The target is polyketide cyclase/dehydrase.

Target sequence: MAGTTVVERTERIAATPEELQRRLADLPGWIDWSPWEGLDPDLHREYSGEPGTVGSSYAWSGNRKAGAGRMEVTAVDPDGVGIALDFTKPFRSTNAIRFVLTPEGDGTRVIWRMEGPRTLMTRLFNVEKLVGPDFEKGLRQLKQVVEG

Starting minibinder: SENYSDDEYQQVLEFYIDQAEALIKGEFDDSPFAILSLDVVIREARNAFANQPGFLAEFERRLAALQ

Backbone model:
């Protein structure tokens, strides 16, 4: 019976949910904080649609370290941003990202959650060990950009 | 017990062959999926294909061709 793989990381950021929502839904703006930025200096990038809106998308193709894939904003809500994340290299995989934004004191608790179907690849590799550090790094860099 | 598609097994085959090729050529690979020794690649591939004799045979054939 098919199951679901989940990776989730959390960070508190001293910014409003509205500011964080705008940054998270702005796919071209991810270049300022993304943990995957800088992996291929010759990365091919394609953006489509209006940044910050549902349906806007970003496709990349790069070296072995950067891989290849596509993101598409699927939801922009007061409490979060949804993003479909599909890799094509090194493996084809389909994932759903949800950023959950919860007011906490004078800041926001940000949860970066990714879900995907259990596949042969996820059975053979520990997805949380592979991806979790990237989520931690990305949230720290987002915190620095917003707070700094 | 587990039912994975041939497409999934094909992707895993290509992954392990790609890793083996990089190791044999001495190429640096700092991707999060990198496997750092050929012995580990071979062991993991054999485990992944333990109940898939067609994919196992193809892995062995392609590995031999790289060496």
């Amino acid at each position: 019976m098919a199951g679901t793989t989940v990776v989730e990381r959390t960070e508190r950021i001293a910014a409003t949910p509205e500011e964080l929502q705008r940054r998270l839904a702005d796919l071209p703006g991810w270049i300022d904080w993304s943990p995957w930025e800088g992996l291929d200096p010759d990365l091919h990038r394609e953006y489509s649609g209006e940044p910050g809106t549902v349906g806007s998308s970003y496709a990349w193709s790069g070296n072995r370290k950067a891989g290849a894939g596509r993101m598409e904003v699927t939801a922009v809500d007061p409490d979060g941003v949804g993003i479909a994340l599909d890799f094509t290299k090194p493996f084809r995989s389909t994932n759903a990202i949800r950023f959950v934004l919860t007011p906490e004191g004078d800041g926001t608790r940000v949860i970066w959650r990714m879900e995907g179907p259990r596949t042969l690849m996820t059975r053979l590799f520990n997805v949380e060990k592979l991806v979790g550090p990237d989520f931690e790094k990305g949230l720290r860099q987002l915190k620095q950009v917003v707070e700094g | 017990s587990e039912n994975y598609s041939d497409d999934e097994y094909q992707q895993v085959l290509e992954f392990y062959i790609d890793q083996a090729e990089a190791l044999i050529k001495g190429e640096f690979d700092d991707s999060p999926f990198a496997i750092l020794s050929l012995d580990v690649v071979i062991r993991e591939a054999r485990n992944a294909f333990a109940n898939q004799p067609g994919f196992l045979a193809e892995f062995e054939r392609r590995l031999a061709a790289l060496q």

All structures and outcomes here are computed predictions, untested by experiment.

Problem. The starting binder is the first reference. Its loop residue Asp30 forms a salt bridge with target Lys65. What does swapping Asp30 to Tyr do?

Solution. Predicted binding is about the same, so the reference stays. Tyr30 only grazes Lys65, while binder Tyr16 gains contact with target Phe125. The salt bridge appears dispensable.

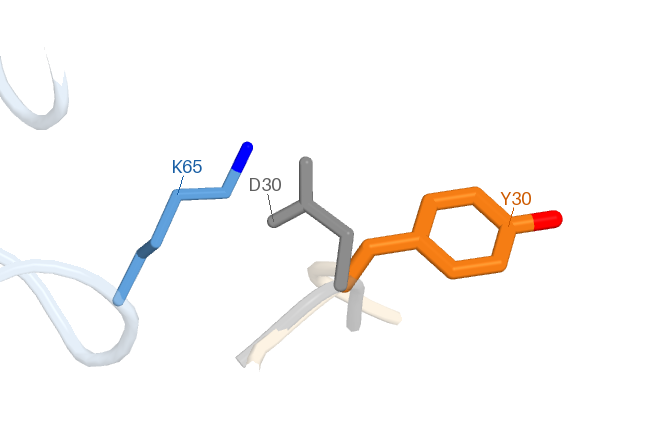
Asp30 to Tyr, with the old side chain gray, the new one orange and target Lys65 blue. Dashes in these pictures mark polar contacts in a single prediction; the text follows the consensus of the predictions, so the two can differ.

Problem. Gln11, in the binder's first helix, rests against target Arg92 and hydrogen-bonds to its backbone. How does Gln11 to Asn fare?

Solution. It brings a predicted gain and becomes the reference. Asn11 keeps both interactions, binder Asp7 adds a backbone hydrogen bond with Arg92, and binder Phe15 reaches target Pro90. The shorter amide may let the helix settle closer.

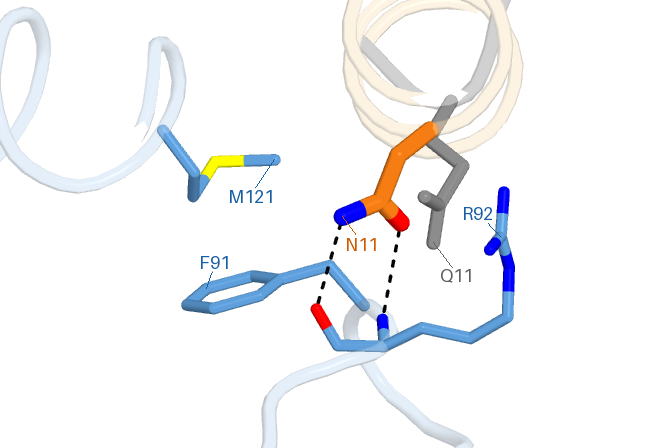
Gln11 to Asn beside target Phe91, Arg92 and Met121.

Problem. Binder Gln10 grazes target Arg92, Asn11 bonds to its backbone, and Ala48, in the second helix, touches target Leu124. What follows from Gln10 to Arg, Asn11 to Gln and Ala48 to Val?

Solution. Predicted binding is weaker. Arg10 has no lasting partner and Val48 still meets Leu124, but binder Asp7 loses its backbone bond and Phe15 leaves target Pro90 and Phe91. Undoing the previous swap is the likeliest cause.

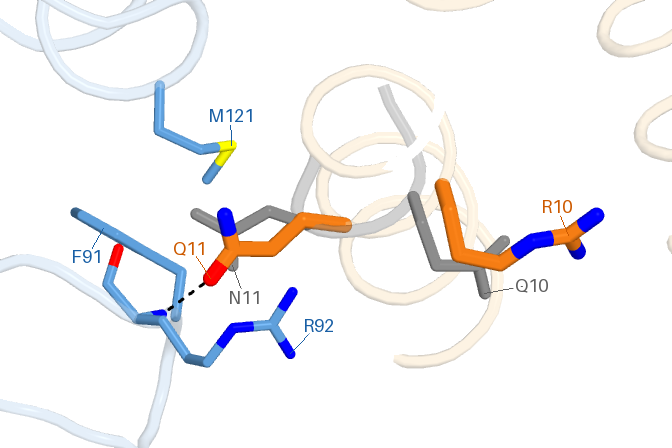
Asn11 to Gln and Gln10 to Arg near target Phe91, Arg92 and Met121.

Problem. Phe15, in the binder's first helix, nestles among target Pro90, Phe91, Met121 and Phe125. What about Phe15 to Leu?

Solution. The prediction holds level, and Phe15 stays. Leucine keeps all those partners except Pro90, suggesting that another sizeable hydrophobic side chain can serve.

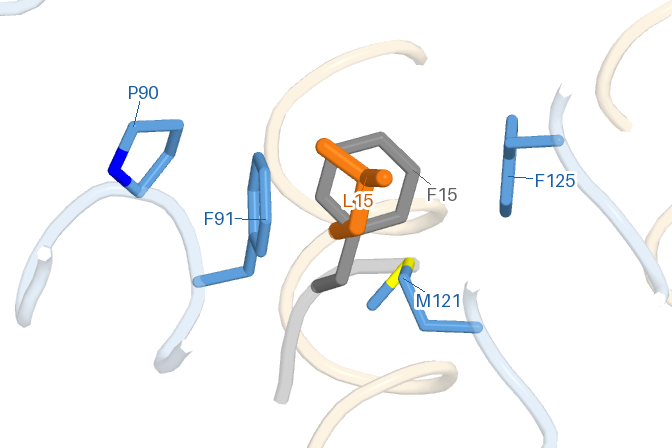
Phe15 to Leu among target Pro90, Phe91, Met121 and Phe125.

Problem. Glu8, in the same helix, touches target Thr119 and hydrogen-bonds to the backbone of target Leu120. What does Glu8 to Asp do?

Solution. Predicted binding is essentially unchanged, and Glu8 stays. Aspartate makes the same bond, so either carboxylate seems able to reach.

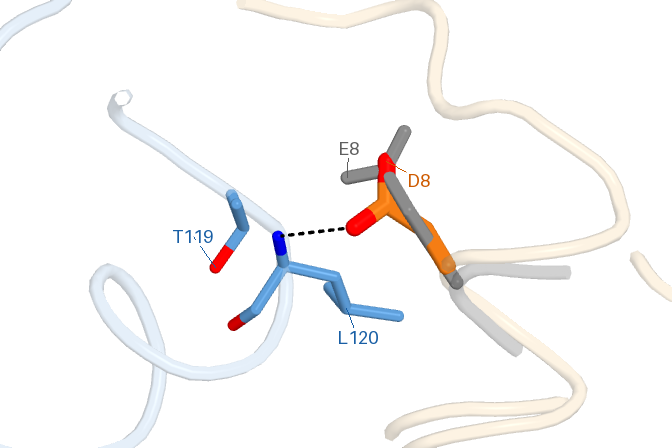
Glu8 to Asp beside target Thr119 and Leu120.

Problem. Binder Asp7 and Asp18 form salt bridges with target Arg92 and Arg64, respectively, while Glu8 bonds to target Leu120. How do Asp7 to Ser, Glu8 to Gly and Asp18 to Glu fare together?

Solution. The predicted loss is large, and the binder cannot be placed reliably. Removing two anchoring carboxylates and putting glycine in a helix could both contribute.

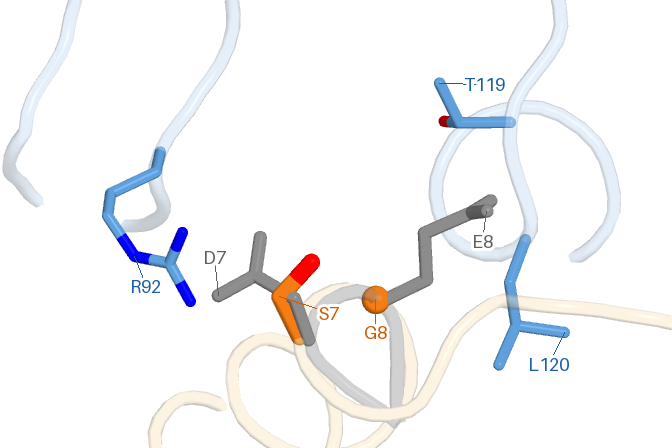
Glu8 to Gly and Asp7 to Ser, overlaid on the reference pose, near target Arg92, Thr119 and Leu120.

Problem. Ala34, in a binder loop, has no lasting contact with the target. What comes of Ala34 to Gly?

Solution. Predicted binding is stronger, making this the reference. Gly34 has no partner either, but contacts shift elsewhere. Binder Asp29 and Asp30 lose their salt bridges, Glu27 gains one with target Arg64, and Asp18 adds a backbone bond there. Binder Ile35 also meets target Phe125. Glycine's flexibility may let the loop rearrange.

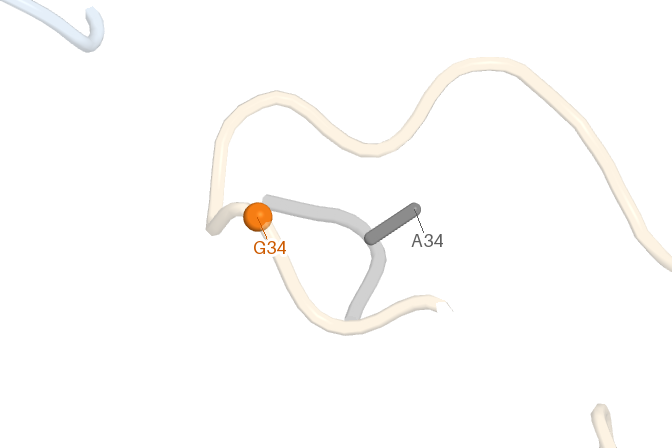
Ala34 to Gly, with the earlier binder overlaid on the new pose and no target residue nearby.

Problem. Binder Ala48 lies against target Leu124. What does Ala48 to Val do alone?

Solution. There is no clear predicted change, so Ala48 stays. Valine meets the same leucine, and its extra bulk apparently adds little.

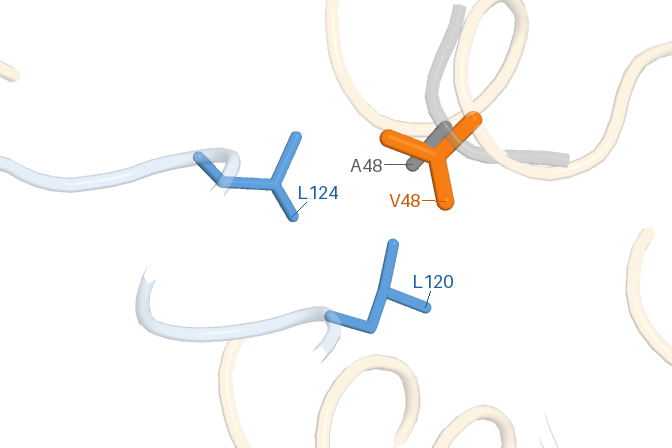
Ala48 to Val near target Leu120 and Leu124.

Problem. Gly54, in the binder's third helix, has no regular target partner. What about Gly54 to Asp?

Solution. Predicted binding stays level, and the swap is not kept. Aspartate also finds no partner, probably lying outside the interface.

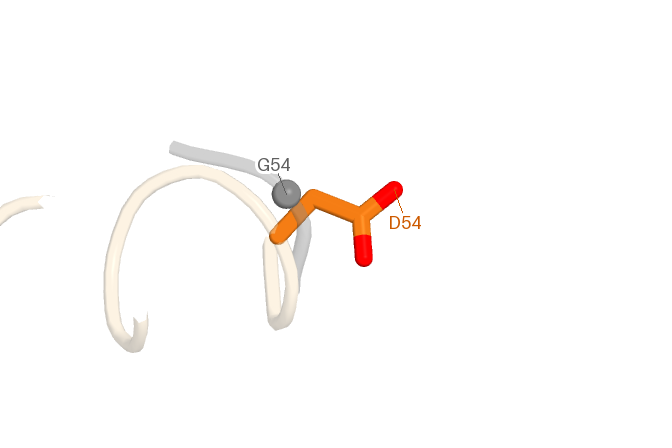
Gly54 to Asp, with no target residue nearby.

Problem. Binder Gln10 grazes target Arg92, Val12 sits against target Leu120, Met121 and Leu124, and loop residue Asp29 touches target Lys65. What follows from Gln10 to Arg, Val12 to Ala and Asp29 to Trp?

Solution. A predicted gain makes this design the reference. Arg10 and Ala12 only brush the target, Trp29 lies along target Arg64 and Lys65, and binder Tyr16 reaches Leu124. A smaller residue 12 may make room for Tyr16, but no single swap can be credited.

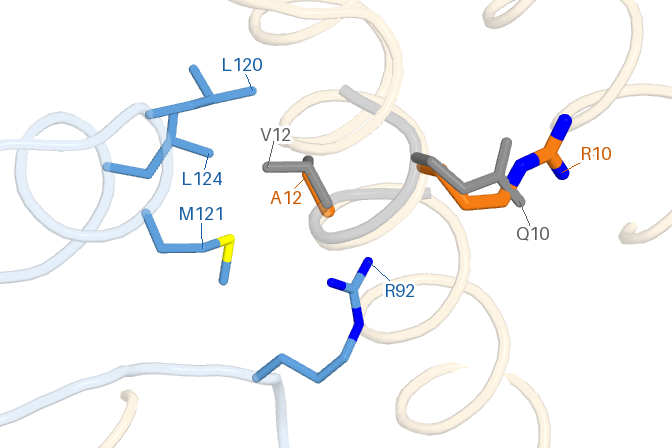
Val12 to Ala and Gln10 to Arg near target Arg92, Leu120, Met121 and Leu124.

Problem. Binder Ala48 still touches target Leu124. How does Ala48 to Leu fare?

Solution. Predicted binding is comparable, and the reference stands. Leu48 additionally reaches target Leu120, while binder Tyr16 loses Leu124, perhaps an even trade.

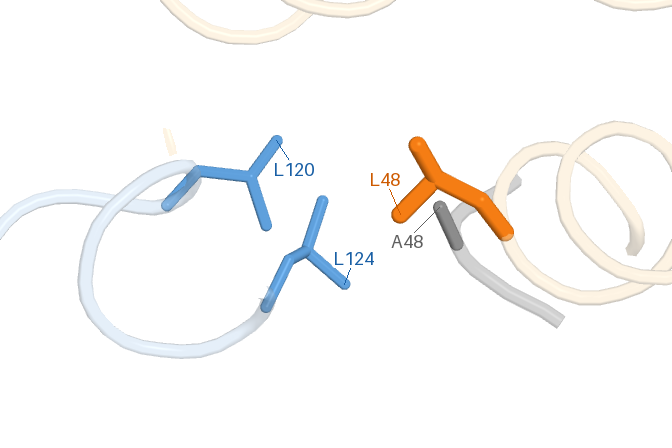
Ala48 to Leu beside target Leu120 and Leu124.

Problem. Binder Asn11 rests on target Arg92 and bonds to its backbone. What does Asn11 to Tyr do?

Solution. Predicted binding is far weaker. Tyr11 keeps the bond and meets target Phe91 and Met121, but binder Asp7 loses both links to Arg92, and binder Phe15 loses Phe91. The bulky ring probably displaces its neighbours.

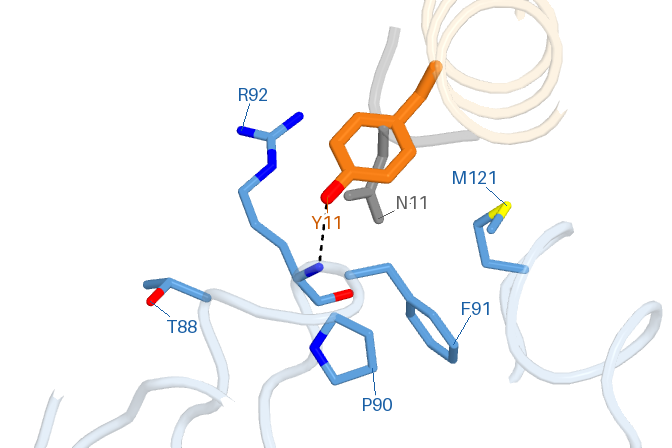
Asn11 to Tyr among target Pro90, Phe91, Arg92 and Met121.

Problem. Binder Asp7 and Asp18 pair with target Arg92 and Arg64, respectively, and Ala48 touches target Leu124. What follows from Asp7 to Ser, Asp18 to Val and Ala48 to Glu?

Solution. The design suffers a large predicted loss, with no dependable binding position. Plausible causes are the removal of two salt bridges and a new charge beside a hydrophobic leucine.

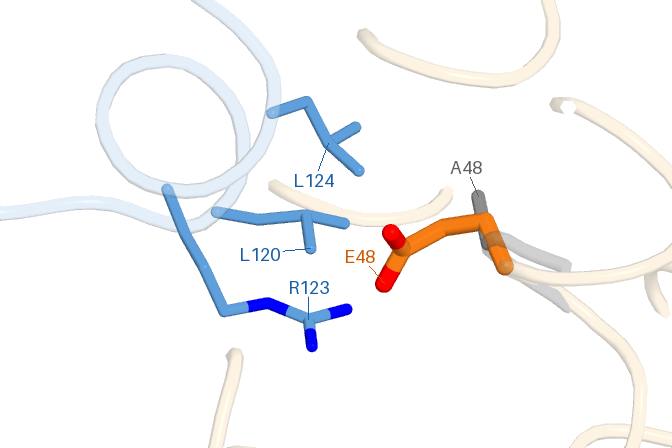
Ala48 to Glu, overlaid on the reference pose, near target Leu120, Arg123 and Leu124.

Problem. Binder Trp29 lies along target Arg64 and Lys65. What about Trp29 to Leu?

Solution. Predicted binding holds steady, and Trp29 stays. Leucine makes no lasting contact, so the ring's packing seems to contribute little.

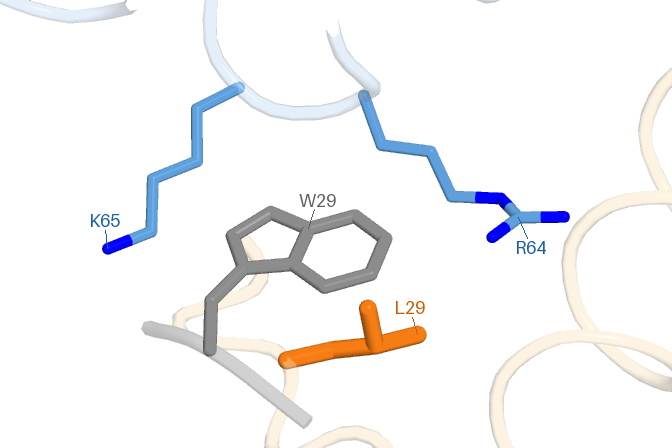
Trp29 to Leu near target Arg64 and Lys65.

Problem. Binder Glu8 hydrogen-bonds to the backbone of target Leu120. How does Glu8 to Leu fare?

Solution. Predicted binding is much weaker, and no reliable arrangement emerges. Unlike glutamate and aspartate, leucine has no side-chain oxygen to accept that bond, which is probably a key anchor.

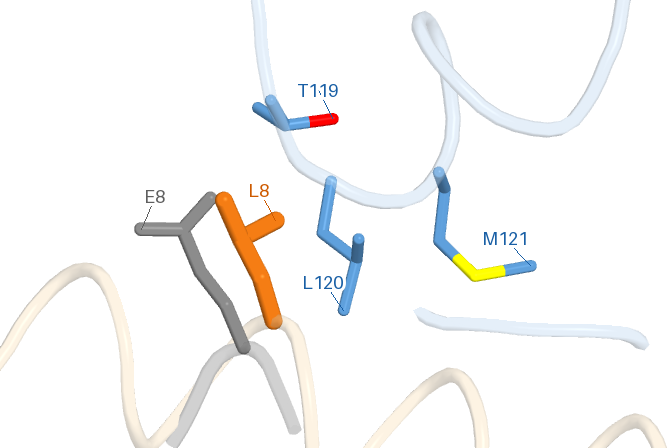
Glu8 to Leu, overlaid on the reference pose, near target Thr119, Leu120 and Met121.

Problem. Binder Asn11 holds target Arg92, Trp29 covers target Arg64 and Lys65, and Ala48 touches target Leu124. What comes of Asn11 to Glu, Trp29 to Asp and Ala48 to Leu?

Solution. A large predicted loss follows. Asp29 only skims Arg64, and Leu48 shifts to target Leu120. Glu11 meets target Phe91 and Met121 as tyrosine does, with the same losses at binder Asp7 and Phe15. That resemblance implicates position 11 without proving it responsible.

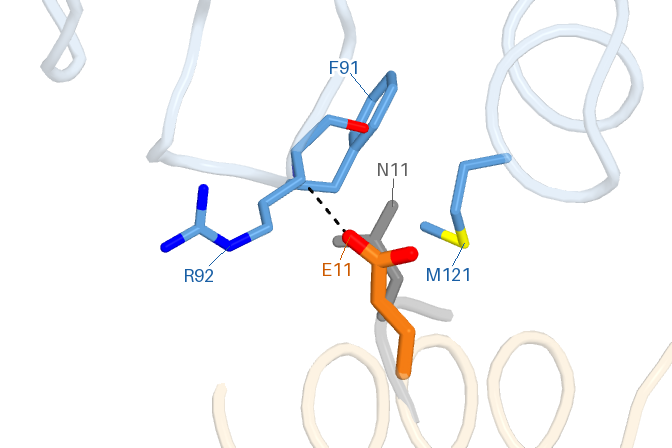
Asn11 to Glu beside target Phe91, Arg92 and Met121.

Problem. In the binder's opening loop, Glu2 brushes target Arg123 and Tyr4 rests against target Thr119, Leu120 and Arg123. Binder Ala48 touches target Leu124. What do Glu2 to Gly, Tyr4 to Gln and Ala48 to Thr do together?

Solution. The result is a predicted loss. Gly2 and Gln4 have no lasting partners, and Thr48 only grazes the two leucines. Binder Asp7 loses its salt bridge, and binder Tyr16 leaves target Leu124 and Phe125. Losing the Tyr4 ring may matter most, though that swap is not tested alone.

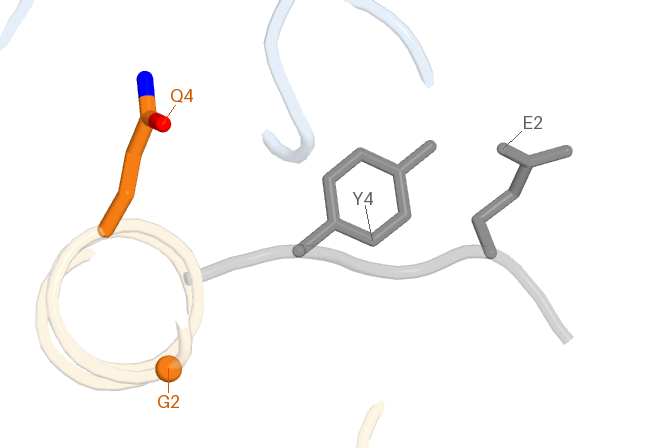
Tyr4 to Gln and Glu2 to Gly, with the earlier binder overlaid on the new pose and no target residue nearby.

The best design carries Gln10 to Arg, Gln11 to Asn, Val12 to Ala, Asp29 to Trp and Ala34 to Gly. Its predicted binding is far stronger than the starting binder's, and its interface is modelled with confidence.

Final minibinder: SENYSDDEYRNALEFYIDQAEALIKGEFWDSPFGILSLDVVIREARNAFANQPGFLAEFERRLAALQ

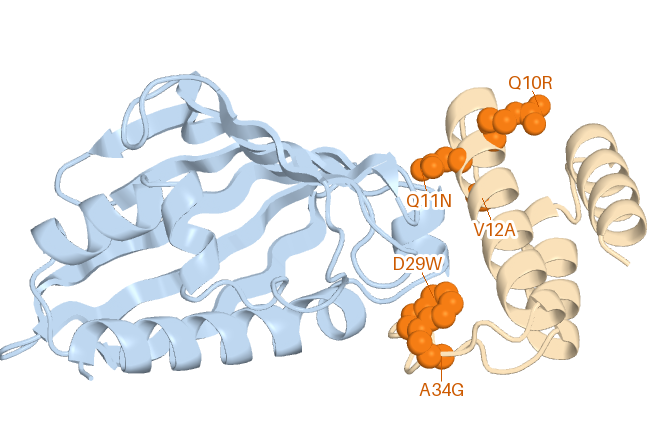
The final complex, with the target pale blue, the binder pale orange and side chains that differ from the start as orange spheres.

The predictions favor a binder anchored through its first helix, with a carboxylate at position 8 for the backbone of target Leu120 and a short amide at 11 for target Arg92. A sizeable hydrophobic side chain at 15 suits target Phe91, Met121 and Phe125, and glycine is preferred to alanine at loop position 34. Combined swaps suggest, less firmly, keeping tyrosine at 4, a small residue at 12, and acids at 7 and 18 for target Arg92 and Arg64.

Binder positions 29, 30 and 54 tolerate change, and 48 accepts alanine, valine or leucine. The predictions argue against longer or bulkier side chains at 11, losing the hydrogen bond at 8, and stripping the first helix of the acids that face the target's arginines.